Fitting an antibody to the acidic face of a biotin carrier protein

A single tryptophan, the only one in the sequence, sat at one side of this binding site, next to a stretch of short strands and loops rich in glutamate and aspartate. The target was the biotin carboxyl carrier protein subunit of acetyl-CoA carboxylase from an unclassified Roseovarius, and the binder was an antibody Fv. Every structure and binding outcome here came from computation, not measurement.

Target sequence: MARTEITATVTGSVWEVPVSVGDSVLEGDELVVAEAMKMEIAIAATVSGTVVELRVAKDDEIEEGAVIAVIES

Starting antibody: VH: EVQLVQSGAELKKPGESLKISCKASGYDFTRDRVVWVRQMPGEGLEWMGSILPSDSRARYSLSFEGRVTFSVDKSTTTAYLQWSSLKVSDSAIYYCARRSINVDDGGRLDPWGQGTLVTVSS VL: DIVMTQSPSSLSASVGDRVTITCRASQSISSYLNWYQQKPGKAPKVLIYAASRLQSGIPSRFSGSGSGSHFTLTISSLQPEDFATYYCQEGIGTLPGTFGQGTKVEIK

Computed backbone of the complex, before any changes:
Amino acid sequence: MARTEITATVTGSVWEVPVSVGDSVLEGDELVVAEAMKMEIAIAATVSGTVVELRVAKDDEIEEGAVIAVIES
Amino acid sequence: EVQLVQSGAELKKPGESLKISCKASGYDFTRDRVVWVRQMPGEGLEWMGSILPSDSRARYSLSFEGRVTFSVDKSTTTAYLQWSSLKVSDSAIYYCARRSINVDDGGRLDPWGQGTLVTVSS
Amino acid sequence: DIVMTQSPSSLSASVGDRVTITCRASQSISSYLNWYQQKPGKAPKVLIYAASRLQSGIPSRFSGSGSGSHFTLTISSLQPEDFATYYCQEGIGTLPGTFGQGTKVEIK
């Protein structure tokens, strides 16, 4: 089984986390919604699979490049 | 089949409260957003806001914040739009629509409910 | 908020005409632009999503193009059932999801 790290594409704060550990997701599903540059930006799954780690919560600060979730396919 | 079925037309007086419903079926109600859209008589479409059923968190456009409340009932897969005190200017058609959380869907609203006509008059 | 501006607000056309409607966003929305058709008394329906992708079940005479802040909807040969009001809508982010003011396409 492969594990894929999902990294933040922006620096900002976490606005919403629409998924939980254990959820099945498809490639493209929103995992984290960040507020950056006065916009809400979705950070999406790059593969289909199961969320096995979620490293951020609402209101956390995130940096571009940080791992925010891990998907196991 | 994915469907959103809205409650029937309402005739109300100013100052009355109202709660209208949007019953979802054919998809995982908890995974996609429900969006509310207003259309005043003869006017265009206005985005009112959205709610994500999984955490019941609502987002409102500035024009509607404080004017309406969105809620959901996950056990009946139903979203609600409510007013505590209606004004004549609330007379409009109100639509619910589904917005997928998948970015490949482009944030499109599909499907739409059939709309609920709300008429507020003395 | 992102302001969506459609042009023209209305137009008159004949069956068979090529019709082009434009939509401009006040800031870049990448390709997150959707087009809807609405007929009187009916809910809107999706024609084009993600700027250029044709919704399932929509005739191929409808096409969309553009990215960033300037987008077009084209009807290559207008049919009688295409007389309606058309809206663009930005789909970027979770807030806001604003609509253009609409373009009414009427029979000439």

Antibody residues carry H: for the heavy chain or L: for the light chain, and target residues have no prefix. Numbering runs sequentially along each chain and follows no antibody scheme.

In the starting model, H:R57 and H:R59 of CDR-H2 lay against the tryptophan, W15, and H:L52 rested on P18. In CDR-H1, H:R31 formed a salt bridge with D29, and H:R33 paired with E16 and E30. CDR-H3 followed the target loop from E27 to E30, while CDR-L3 reached V33, M39 and E40. At each step, a script mutated the incumbent, the best design so far, and the result was compared with it.

The first step, H:R33K + H:D104N + L:S30N, was expected to enhance affinity, and it became the incumbent. The lysine at H:33 kept the salt bridge to E16 but gave up the one to E30. H:N104 in CDR-H3 only grazed E27 and G28, as the aspartate had, and L:30 in CDR-L1 made no lasting contact in either form. These contacts did not explain the gain. Removing a negative charge near E27 may have helped, but no mutation could be credited separately.

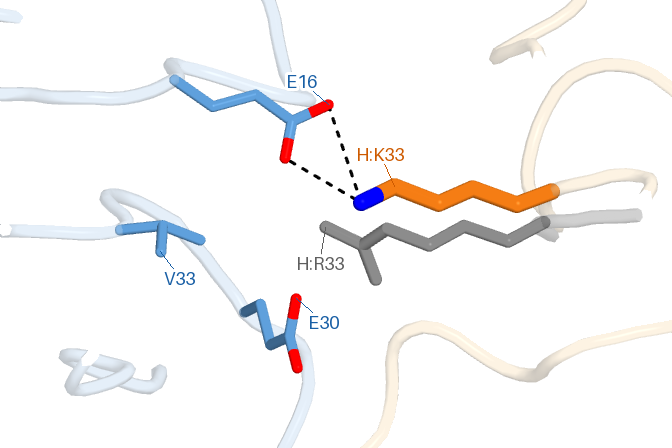
H:R33K beside E16, E30 and V33, with the old side chain in gray, the new one in orange and target residues in blue. Here and below, any dashes link polar atoms that lie close in one sampled model; the description keeps to bonds found in a majority of the models.

Next came H:L52H, which left predicted binding about the same. Leucine had packed against P18, whereas histidine only brushed it. That small hydrophobic contact apparently mattered little, and the incumbent kept its leucine.

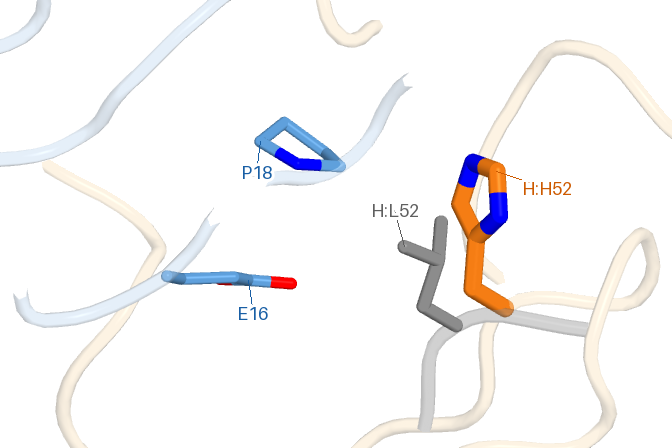
H:L52H with E16 and P18.

With H:N102R, the antibody was predicted to bind far more weakly. The asparagine, in CDR-H3, had hydrogen bonded to the E27 backbone and to D29 while lying against G28 and D29. The arginine variant could not be placed with confidence, so its contacts were unknown. A positive charge might seem a natural match for this acidic loop, but a long side chain probably could not reproduce the close fit of the short amide. The mutation was dropped.

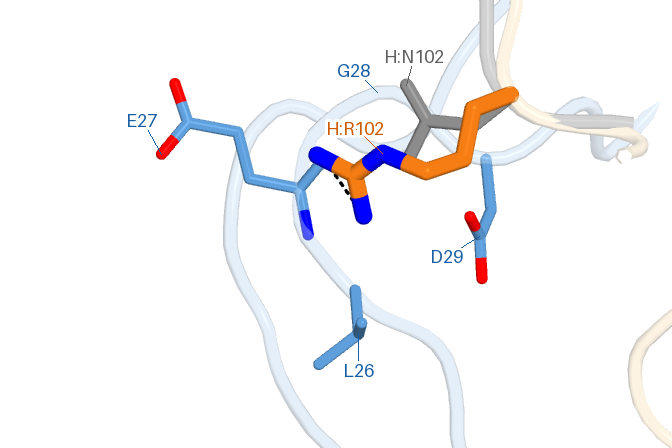
H:N102R with the target loop L26, E27, G28 and D29.

The predicted effect of H:R57K + H:R99K + L:Q27R was negative, and the incumbent stood. In that incumbent, H:R99 formed a salt bridge with E30, and its lysine replacement had no stable contact with the target. The other positions were peripheral: H:57 went from grazing V17 to grazing K58, and L:27 from grazing K38 and M39 to grazing K38 alone. Losing the charge partner for E30 was a plausible cause, although an arginine next to K38 could also have been unfavorable.

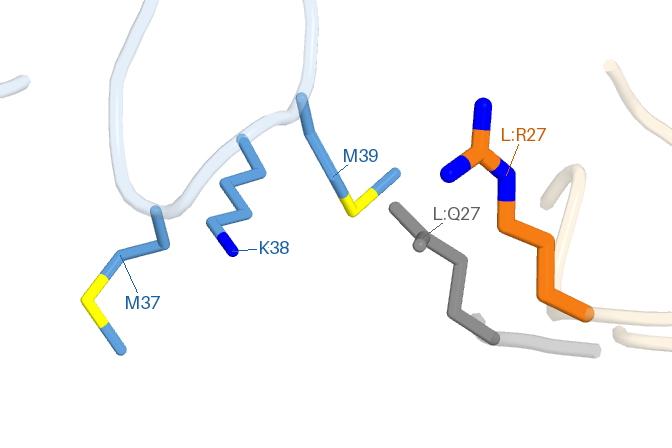
L:Q27R near M37, K38 and M39.

H:K33R, a return to the starting residue, was predicted to bind more tightly and was carried forward. Lysine had reached only E16, while arginine bridged E16 and E30 again, presumably because its broad guanidinium group could serve both carboxylates. The gain came even though H:R99 lost its own bridge to E30 and H:D55 now sat near the like-charged E16. It also suggested that the first step had owed its improvement to H:D104N, L:S30N or both, in spite of the lysine.

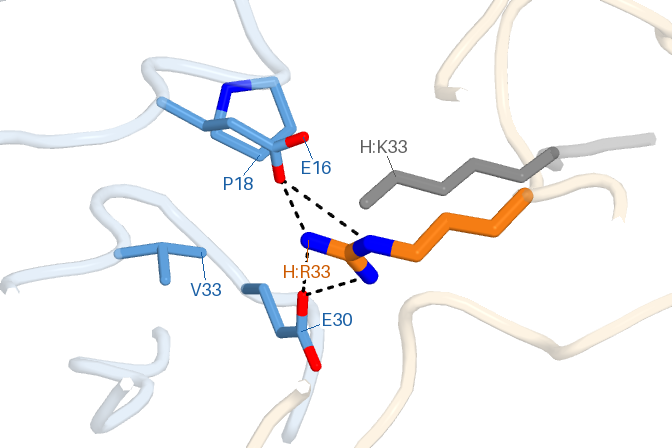
H:K33R among E16, P18, E30 and V33.

H:I101R was expected to enhance affinity, and this design took over as incumbent. Isoleucine, in CDR-H3, had packed on D29 and E30 and shared a main-chain hydrogen bond with E30. Arginine preserved that bond, lay across P18 and E30, and added a side-chain hydrogen bond to the E30 backbone. Its long stem and polar tip seemed to suit a spot that offered both a proline ring and hydrogen-bond acceptors. Elsewhere, H:D55 settled against E16, and H:R31 lost a hydrogen bond to the S24 backbone.

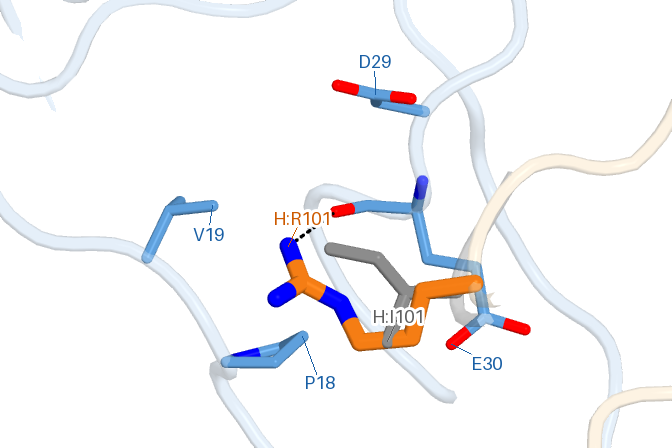
H:I101R with P18, V19, D29 and E30.

For H:N102S, the predicted effect was strongly negative, so asparagine stayed. Serine barely reached E27, G28 and D29, and the hydrogen bonds to the E27 backbone and D29 disappeared. H:R101 left P18 to form a salt bridge with D29, which evidently did not compensate. With both a longer and a shorter residue faring badly, H:102 appeared to need the particular reach and bonding pattern of asparagine.

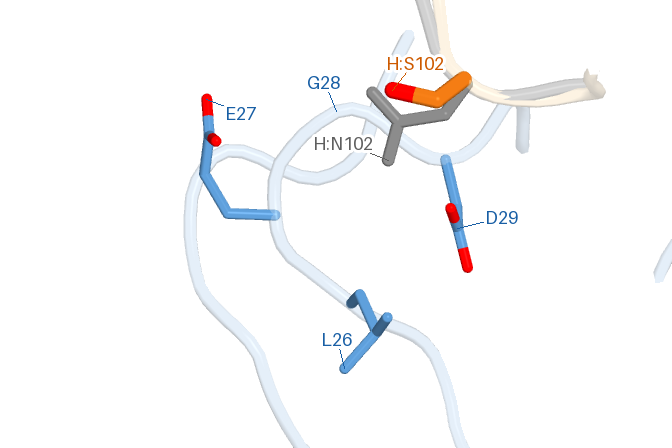
H:N102S next to L26, E27, G28 and D29.

The combination H:L52F + H:R59Y + H:R101G was expected to reduce affinity sharply and was set aside. Phenylalanine packed on P18, which leucine by then only skimmed. However, H:R59 had lain against W15 and E40 and formed salt bridges with E35 and E40, and tyrosine held none of these contacts. Glycine at H:101 retained only the main-chain bond to E30. The pose shifted, and H:R57 lost its hydrogen bond to the W15 backbone. Removing two arginines from an acidic interface was probably costly, though their shares could not be separated.

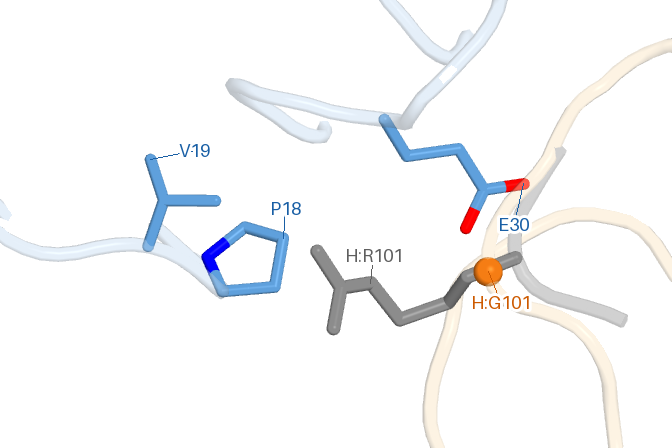
H:R101G with P18, V19 and E30.

H:R101L on its own was predicted to bind much more weakly, and the incumbent was unchanged. Leucine still packed on P18 and E30 and kept the main-chain bond, but it had neither a charge nor a side-chain donor for the E30 backbone. More distant contacts also went, including the main-chain bond between L:T94 and E40. Together with the earlier isoleucine, this implied that hydrophobic packing was not enough here and that the charged, hydrogen-bonding tip mattered.

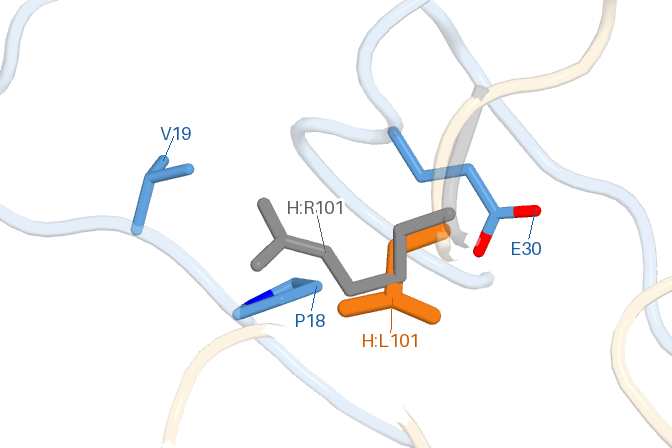
H:R101L against P18, V19 and E30.

A large drop in predicted affinity followed H:R31K + H:R101L + H:V103T, which was not kept. Lysine at H:31 paired with D23, where arginine had paired with D29. Threonine at H:103 preserved the main-chain bond to G28 and added a hydrogen bond to that residue's backbone, but lost valine's packing on G28 and A44. Leucine again removed the side-chain bond to E30. Since H:R101L had caused a large predicted loss alone, little could be concluded about its companions, except that they did not rescue it.

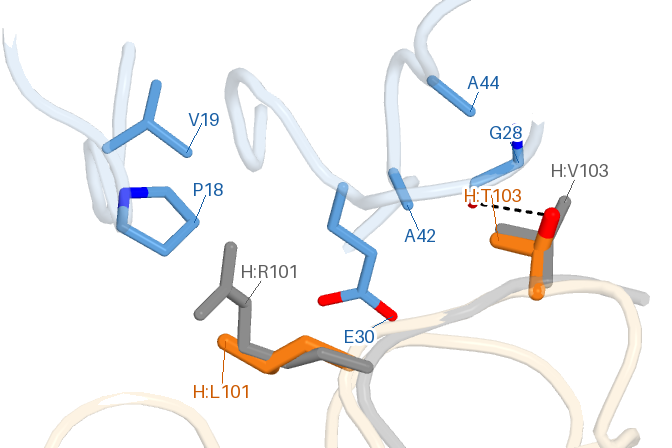
H:R101L + H:V103T with P18, G28, E30, A42 and A44.

H:R33Y + H:L52G + H:V103Q was expected to reduce affinity greatly, leaving the incumbent in place. Tyrosine merely brushed E16, E30 and V33, so the salt bridges from H:33 were gone. Glycine gave up leucine's slight contact with E16 and P18. Glutamine kept the main-chain bond to G28 and the packing on A44, and gained a hydrogen bond to the A42 backbone. Given the earlier preference for arginine over lysine, H:33 was the likeliest source of the loss, though this step did not isolate it.

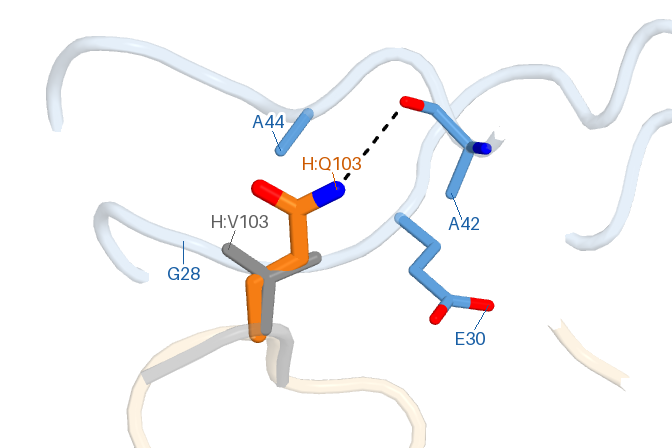
H:V103Q near G28, E30, A42 and A44.

In CDR-L3, L:T94V had no clear predicted effect and was not adopted. Like threonine, the similarly shaped valine packed on V33 and A42 and made a main-chain hydrogen bond with E40, and it also leaned on E40. Shape and backbone position seemed to count for more than the hydroxyl. The H:D55 packing on E16 and the H:R59 bridge to E35 vanished here too, so their loss in other variants was weak evidence of harm.

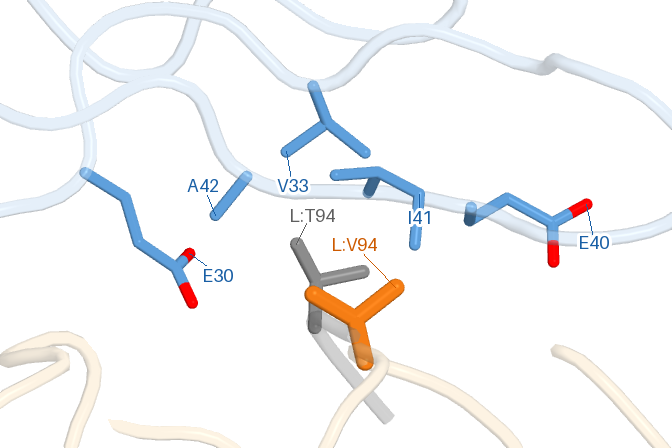
L:T94V with V33, E40, I41 and A42.

The design carrying H:R57S + H:R101S + H:N104L was predicted to bind far more weakly and was discarded. H:R57 had packed on W15 and K58 and bonded to the W15 backbone, despite the like charge on K58. Serine replaced all this with a hydrogen bond to E16. Serine at H:101 kept only the main-chain bond to E30, and leucine could not make the hydrogen bond that H:N104 by then formed with E27. Each mutation removed a contact, and the loss at H:101 fitted the pattern already seen there.

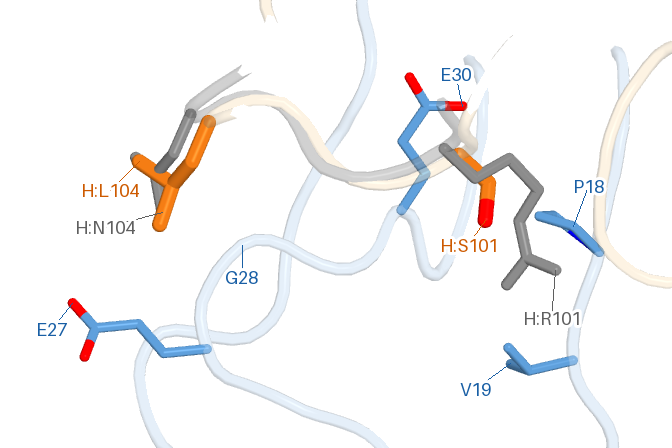
H:R101S + H:N104L with P18, E27, G28 and E30.

Predicted affinity was essentially unchanged by L:G93N, and the incumbent kept its glycine. That CDR-L3 glycine had only skirted E40 and I41, whereas asparagine hydrogen bonded to the E40 backbone. L:I2 and L:Q27 also came to rest on M39. Meanwhile, H:R59 lost its packing on E40 and its bridge to E35, so gains and losses may have cancelled.

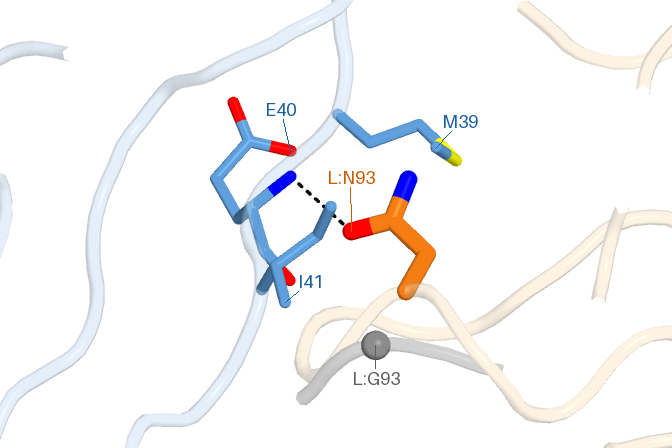
L:G93N beside M39, E40 and I41.

H:S54W had a positive predicted effect and became the incumbent. The CDR-H2 serine had made no consistent contact, but tryptophan covered P18 and V19 and hydrogen bonded to the V17 backbone. A large ring bearing a hydrogen-bond donor plausibly suited this nonpolar patch and its exposed main chain. The neighbors rearranged as well. H:R31 moved from D29 to D23 and bonded to the P18 backbone, while H:R101 shifted its packing from P18 and E30 to D29.

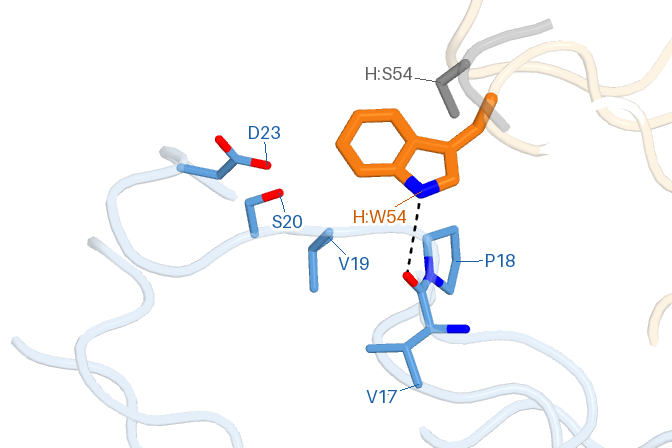
H:S54W with V17, P18, V19, S20 and D23.

That design was the best overall. It differed from the start by H:S54W + H:I101R + H:D104N + L:S30N and was predicted to bind far more tightly, with a confidently modelled interface.

Final antibody: VH: EVQLVQSGAELKKPGESLKISCKASGYDFTRDRVVWVRQMPGEGLEWMGSILPWDSRARYSLSFEGRVTFSVDKSTTTAYLQWSSLKVSDSAIYYCARRSRNVNDGGRLDPWGQGTLVTVSS VL: DIVMTQSPSSLSASVGDRVTITCRASQSINSYLNWYQQKPGKAPKVLIYAASRLQSGIPSRFSGSGSGSHFTLTISSLQPEDFATYYCQEGIGTLPGTFGQGTKVEIK

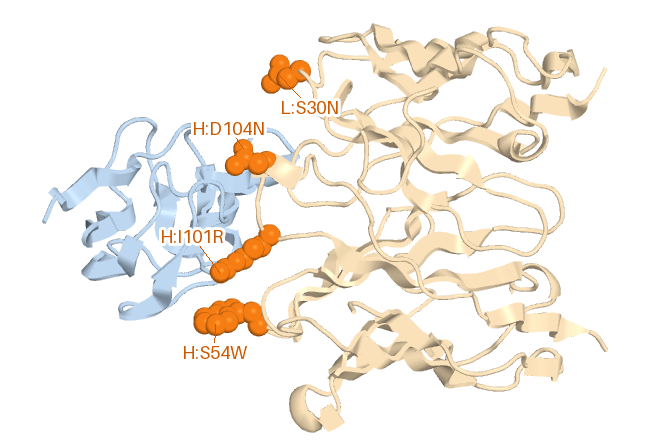
The whole final complex, with the target in pale blue, the antibody in pale orange and side chains that differ from the start as orange spheres.

For this target, the predictions favored arginine at H:33 to span E16 and E30, and arginine at H:101, which ended in a salt bridge with D29. They favored asparagine at H:102 for the E27 backbone and D29, and tryptophan at H:54 to cover P18 and V19. Main-chain hydrogen bonds from H:101 to E30, H:103 to G28 and L:94 to E40 completed the core. The best model also placed H:R31 at D23, H:R57 and H:R59 on W15, H:V103 on A44 and H:N104 at E27, although none of these was tested alone. H:52, L:93 and L:94 tolerated the single substitutions tried. The predictions argued against lysine or tyrosine at H:33, uncharged residues at H:101, and either arginine or serine at H:102. Even on this acidic surface, positive charge was favored only where the side chain fitted.